A nanobody against a histidine kinase from Sphingomonas melonis

A binder for this site has to grip a surface made almost entirely of beta strands. Glycines, alanines and valines offer little to hold, while glutamates, aspartates and arginines nearby are costly to bury without a partner. The target is a histidine kinase from Sphingomonas melonis, possibly just one domain of it, and the binder is a nanobody. The structures and effects described here come from computer prediction, and no binding has been measured.

Target sequence: MLSSRCPSQGDAARFFELLANRLQLASTSIGTMMTAVAPIAMMSRRMRALAVVVADVVHFIETCAAKDASLKVYVALGFEDGQLVLGVGAEGEMVPAGSASAARGWRRASAIVQLLGGEAERGVDGERMVFGMTFPAGAAS

Starting nanobody: QVQLQESGGGLVQAGGSLRLSCAASGSHLILSDVTWYRQAPGKQREWVATMAWTGIIDYASSVEGRFTLSRDNAKNTVYLQMNSLKPEDTAVYYCNLLYLTNEYWGQGTQVTVSS

A model of the two together, with the target as the first chain:
Amino acid sequence: MLSSRCPSQGDAARFFELLANRLQLASTSIGTMMTAVAPIAMMSRRMRALAVVVADVVHFIETCAAKDASLKVYVALGFEDGQLVLGVGAEGEMVPAGSASAARGWRRASAIVQLLGGEAERGVDGERMVFGMTFPAGAAS
Amino acid sequence: QVQLQESGGGLVQAGGSLRLSCAASGSHLILSDVTWYRQAPGKQREWVATMAWTGIIDYASSVEGRFTLSRDNAKNTVYLQMNSLKPEDTAVYYCNLLYLTNEYWGQGTQVTVSS
Repeated sequence: MLSSRCPSQGDAARFFELLANRLQLASTSIGTMMTAVAPIAMMSRRMRALAVVVADVVHFIETCAAKDASLKVYVALGFEDGQLVLGVGAEGEMVPAGSASAARGWRRASAIVQLLGGEAERGVDGERMVFGMTFPAGAAS
Repeated sequence: QVQLQESGGGLVQAGGSLRLSCAASGSHLILSDVTWYRQAPGKQREWVATMAWTGIIDYASSVEGRFTLSRDNAKNTVYLQMNSLKPEDTAVYYCNLLYLTNEYWGQGTQVTVSS
């Protein structure tokens, strides 16, 4: 559905809402998926790269879900203080990730963030996990 | 690093309005839950309202319908609009930021509602 036929600039809000819905439908661990995506015009190539990041982070989060957990997962994208900010977070019953698959997903997401000139950070406690990714001024174009 | 500055407190007559501001630096509101608390002299700190970074907002029953949270992400600032103020609303109001999973507090701003 997220094809290479997107316009040269696309509506990030619509794009990431559709992605989030697909990720929820594919998951047995996500009970609620929420998005708060600003109407940012973005090049199709960039939207695709960030889609891989979001998917990889959501899959990492899924590996942290406790058995029979019904996580609340949320995706936020906006422009703040001259930077593009992408957030992916989860709330619910979680356990520490230990799988090789989870490690590979996070490494790929981190690598993509770095290639886009961005920085990633995360916060984790027993019931909340938040990944923040920021990109330099002009990244939204 | 992360710093919060509350402002907008003051003295107002019952029935009046005030708007509190919580300006954040060194963080991103898009990645933050913002909570207002208040503490009256001799009382325990009381939850007032929370805005989750997803935009979901909850209010304490004592203020629902009178207080409104909003945010301006470009200015990295959250606002608490307080209408129909009562003497019972007199307190020091504190902004609390949960950025990622770390908690930060402002210094507080005094609100005094005269009868």

Residues are numbered sequentially along each chain, without an antibody numbering scheme. Each candidate carries one swap in the nanobody and is compared with the working design, the best so far.

The first candidate is L31F, in CDR1, where leucine rests against target V85 and G132. The swap is predicted to be deleterious. Phenylalanine additionally reaches target M133 and T134, but binder H28 loses its packing on V85 and T134, and binder L29 its backbone hydrogen bond to target E80. The ring probably gains room by displacing its own loop. Leucine stays.

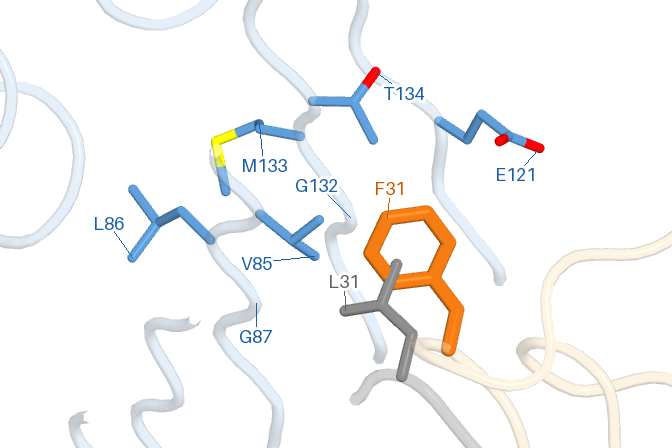
L31F near target V85, G132, M133 and T134, with the old side chain gray, the new one orange and target residues blue. Here and below, any dashes link polar atoms that lie close in one sampled model; the text follows the consensus of the predictions, so the two can differ.

N102R changes a CDR3 asparagine that has no stable contact with the target. The prediction is neutral. Arginine finds no lasting partner either, which likely explains the indifference, and the swap is dropped.

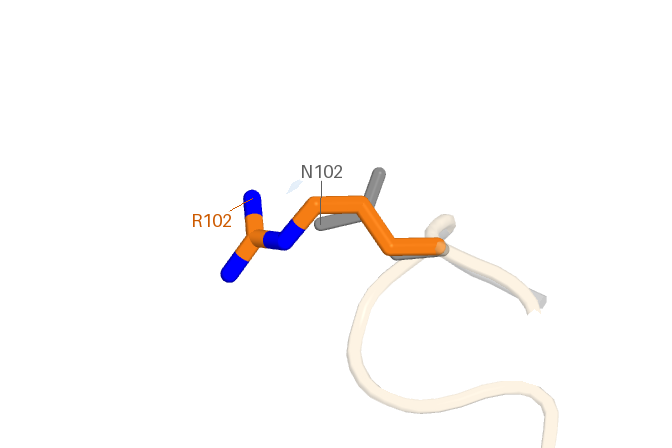
N102R, with no target residue close enough to draw.

In CDR2, W53M replaces a tryptophan lying against target Y74, G89 and V130. This is predicted to be beneficial. Methionine keeps only the V130 contact in this model, so added contact cannot explain the gain. A slimmer, flexible hydrophobic chain may simply fit the strands more easily than a rigid double ring. M53 enters the working design.

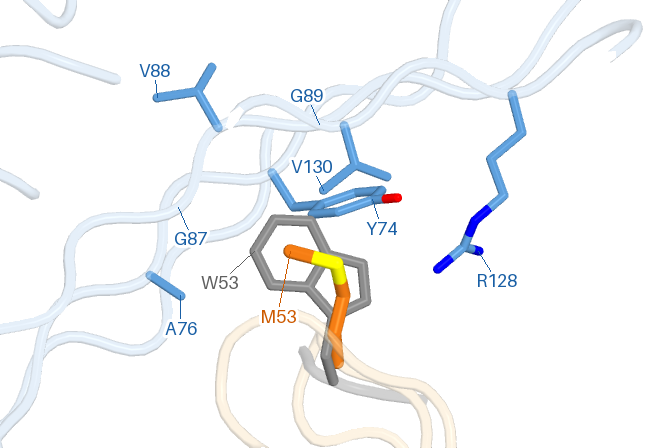
W53M with target Y74, G89 and V130.

N102R is now tried alongside M53, again replacing an asparagine with no firm hold on the target. The predicted effect is once more neutral. Arginine only grazes target R122, an unpromising partner of like charge, and N102 remains.

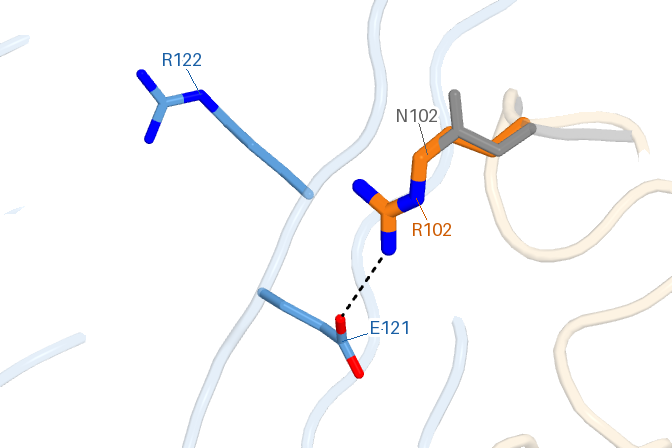
N102R near target E121 and R122.

Binder I56, in CDR2, leans on target M34, and the next candidate is I56M. It is predicted to make no real difference. Methionine touches the same residue, suggesting that either greasy side chain serves, and isoleucine is retained.

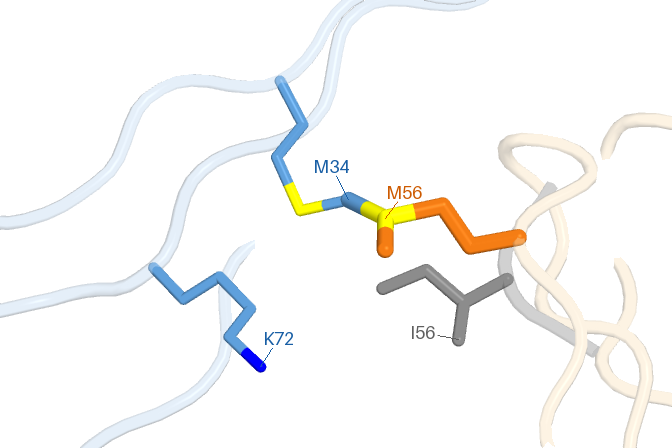
I56M with target M34 and K72.

I30F alters a CDR1 isoleucine that covers target A76, G78, E80 and V85 and hydrogen bonds to E80 through its backbone. The change comes out neutral in the prediction. Phenylalanine preserves all of this, and binder L31 picks up target V130. The small target residues here seem to leave room for a ring without rewarding it, and I30 stays.

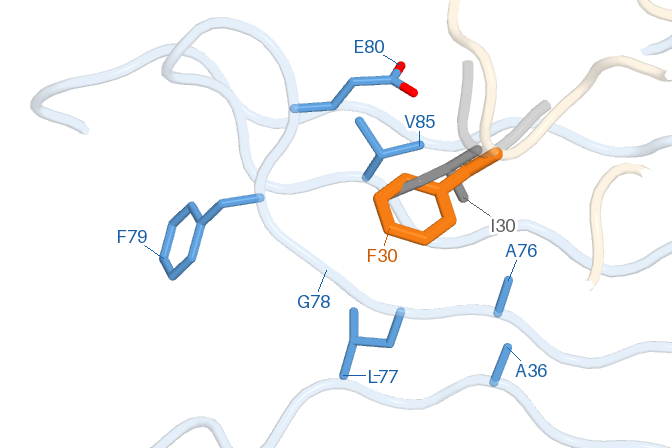
I30F over target A76, G78, E80 and V85.

With T54H, the residue replaced is a CDR2 threonine touching target Y74. A beneficial effect is predicted. Histidine holds on to Y74 and also reaches target M34, plausibly because its flat ring spans a gap that the short threonine cannot. H54 joins M53 in the working design.

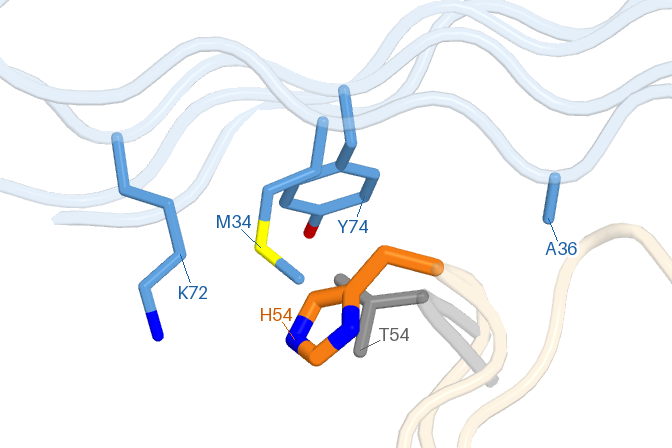
T54H beside target M34 and Y74.

T101N concerns a CDR3 threonine nestled against target G123, V124, D125 and R128. The candidate is predicted to be neutral. Asparagine hydrogen bonds to R128 and to the backbones of G123 and R128, but stops packing on V124 and D125. Meanwhile, binder L100 gains contact with target R122 and loses its backbone hydrogen bond to R128. Gains and losses appear to cancel, so threonine is kept.

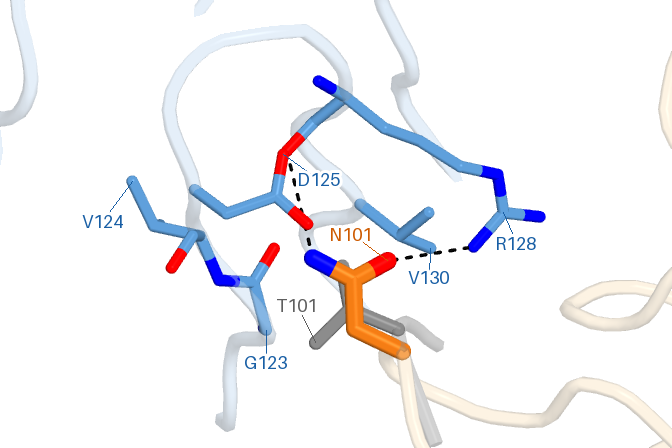
T101N with target G123, V124, D125 and R128.

Binder Y99, also in CDR3, hydrogen bonds to target E121, and Y99D exchanges it for aspartate. The swap is predicted to be strongly deleterious. No reliable binding arrangement emerges, so new contacts cannot be assigned. Putting a carboxylate near a glutamate while removing a large ring is a plausible cause. Y99 remains.

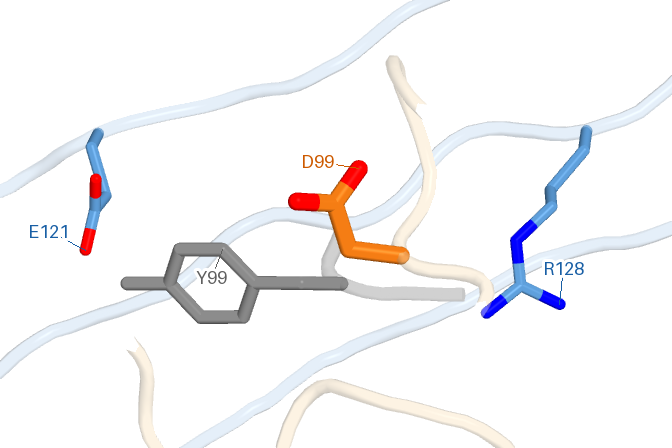
Y99D laid onto the earlier design's pose, with target E121 and R128.

Next door, L100Y replaces a leucine that touches target E121 and V130 and makes a backbone hydrogen bond to R128. The prediction is beneficial. Tyrosine keeps these interactions and spreads onto target R122, G123, F131 and G132, while binder L31 gains V130. Glycines have no side chain, so they probably let the ring lie flat against the strands. Binder Y99 loses its hydrogen bond to E121, suggesting that this bond is expendable. Y100 is carried forward.

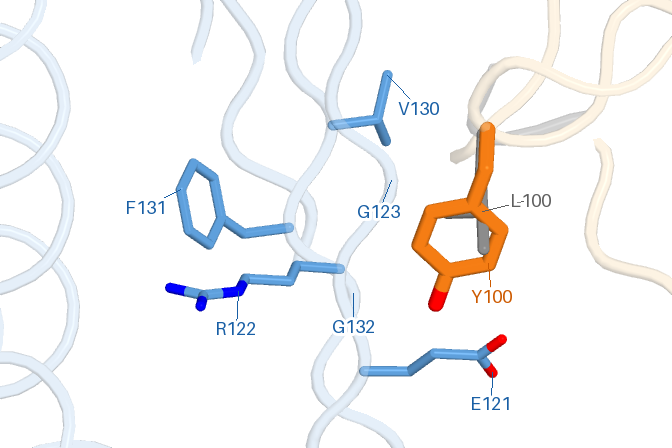
L100Y against target E121, R122, G123, V130, F131 and G132.

Y100Q puts glutamine in place of that tyrosine, which covers target E121 to G123 and V130 to G132. A large deleterious effect is predicted, and the nanobody no longer settles into a credible position. A flexible polar chain presumably cannot supply the nonpolar surface that tyrosine, or even leucine, offers. The working design is unchanged.

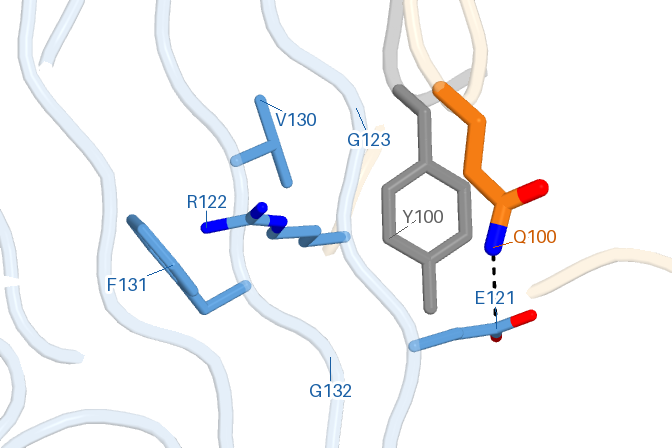
Y100Q with target E121 to G123 and V130 to G132.

I30R returns to the isoleucine over target A76, G78, E80 and V85. This swap is predicted to be deleterious. Arginine forms a salt bridge with E80, hydrogen bonds to the backbone of target F79 and touches L77, while binder H28 gains a hydrogen bond to target Q83. However, position 30 loses V85, which both isoleucine and phenylalanine reach. The polar gains probably fail to repay the lost hydrophobic packing and the cost of taking a charge out of water. Isoleucine stays.

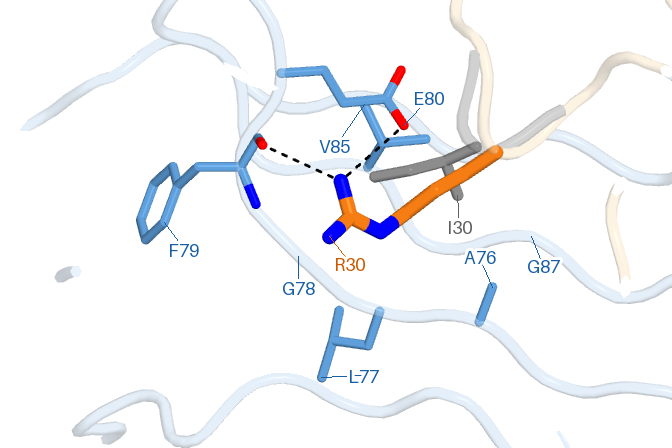
I30R with target A76, F79, E80 and V85.

Y100D substitutes aspartate for the tyrosine lying across target E121, G123, V130 and their neighbors. It is predicted to be severely deleterious, with no trustworthy placement of the binder. Repulsion from E121 may contribute, but uncharged glutamine also fares badly, so the missing nonpolar surface is the likelier shared cause. Y100 is retained.

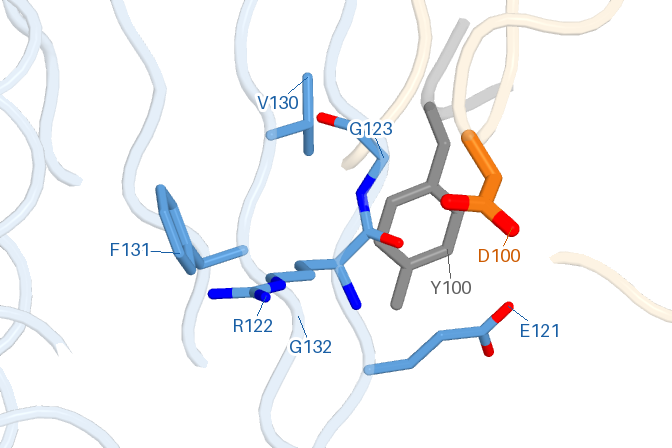
Y100D laid onto the earlier design's pose, with target E121, G123 and V130.

In CDR1, L29R changes a leucine whose only contact with the target is a backbone hydrogen bond to E80. The predicted result is strongly deleterious, and the complex has no dependable geometry. The contacts do not explain this, since arginine has the same backbone. Leucine may help hold the loop in shape, and it is kept.

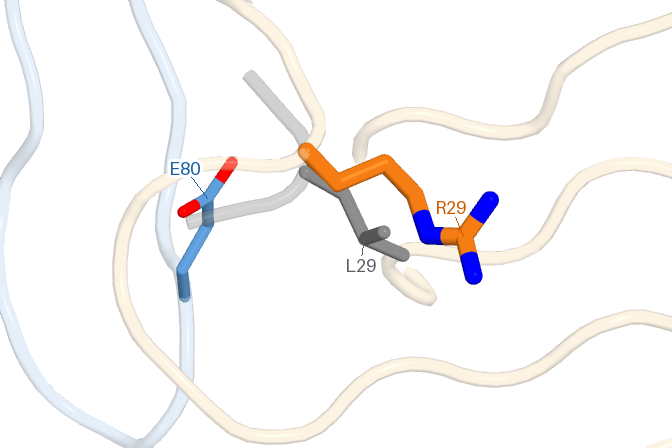
L29R near target E80.

Y100S trims the tyrosine spanning target E121 to G123 and V130 to G132 down to serine. This is predicted to be highly deleterious. The backbone hydrogen bond to target R128 survives and binder Y99 regains its bond to E121, but all packing at position 100 disappears, and binder T101 no longer packs on R128. Those hydrogen bonds apparently cannot replace a broad side chain, so tyrosine stays.

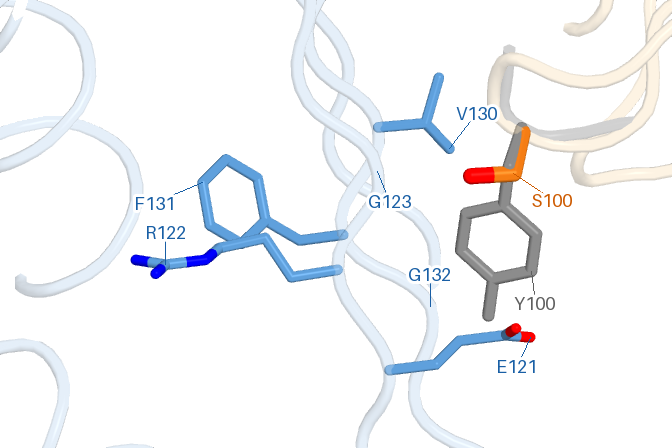
Y100S with target E121 to G123 and V130 to G132.

The best design overall is W53M+T54H+L100Y. It is predicted to be far better than the starting nanobody, although confidence in its modelled interface is only moderate.

Final nanobody: QVQLQESGGGLVQAGGSLRLSCAASGSHLILSDVTWYRQAPGKQREWVATMAMHGIIDYASSVEGRFTLSRDNAKNTVYLQMNSLKPEDTAVYYCNLLYYTNEYWGQGTQVTVSS

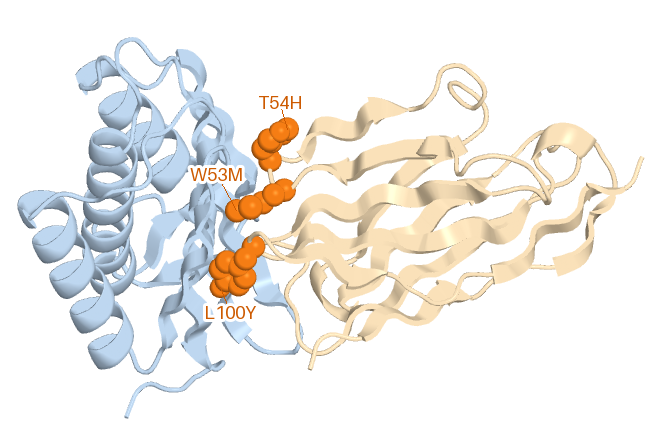
The final complex, with the target pale blue, the binder pale orange and the side chains that differ from the start as orange spheres.

For this target, the predictions favor nonpolar surfaces shaped to lie along the strands. The clearest case is binder position 100, over target G123, V130 and G132, where tyrosine outdoes leucine and glutamine, aspartate and serine are all strongly disfavored. In CDR2, they favor a flexible methionine at 53, which in the final model touches target Y74, G87 and V130, and a histidine at 54 reaching target M34 and Y74. Binder position 56 accepts isoleucine or methionine.

In CDR1, the predictions favor leucine at 29 and 31 and isoleucine or phenylalanine at 30, preserving the packing on target V85 and the backbone hydrogen bonds to E80. In CDR3, tyrosine is preferred to aspartate at 99, threonine and asparagine both serve at 101, and arginine adds nothing at 102. The changes to avoid are arginine at 29 or 30, phenylalanine at 31, an acid at 99 and small or flexible polar side chains at 100. Extra hydrogen bonds or a salt bridge bring no predicted gain in these candidates when packing is given up to make them.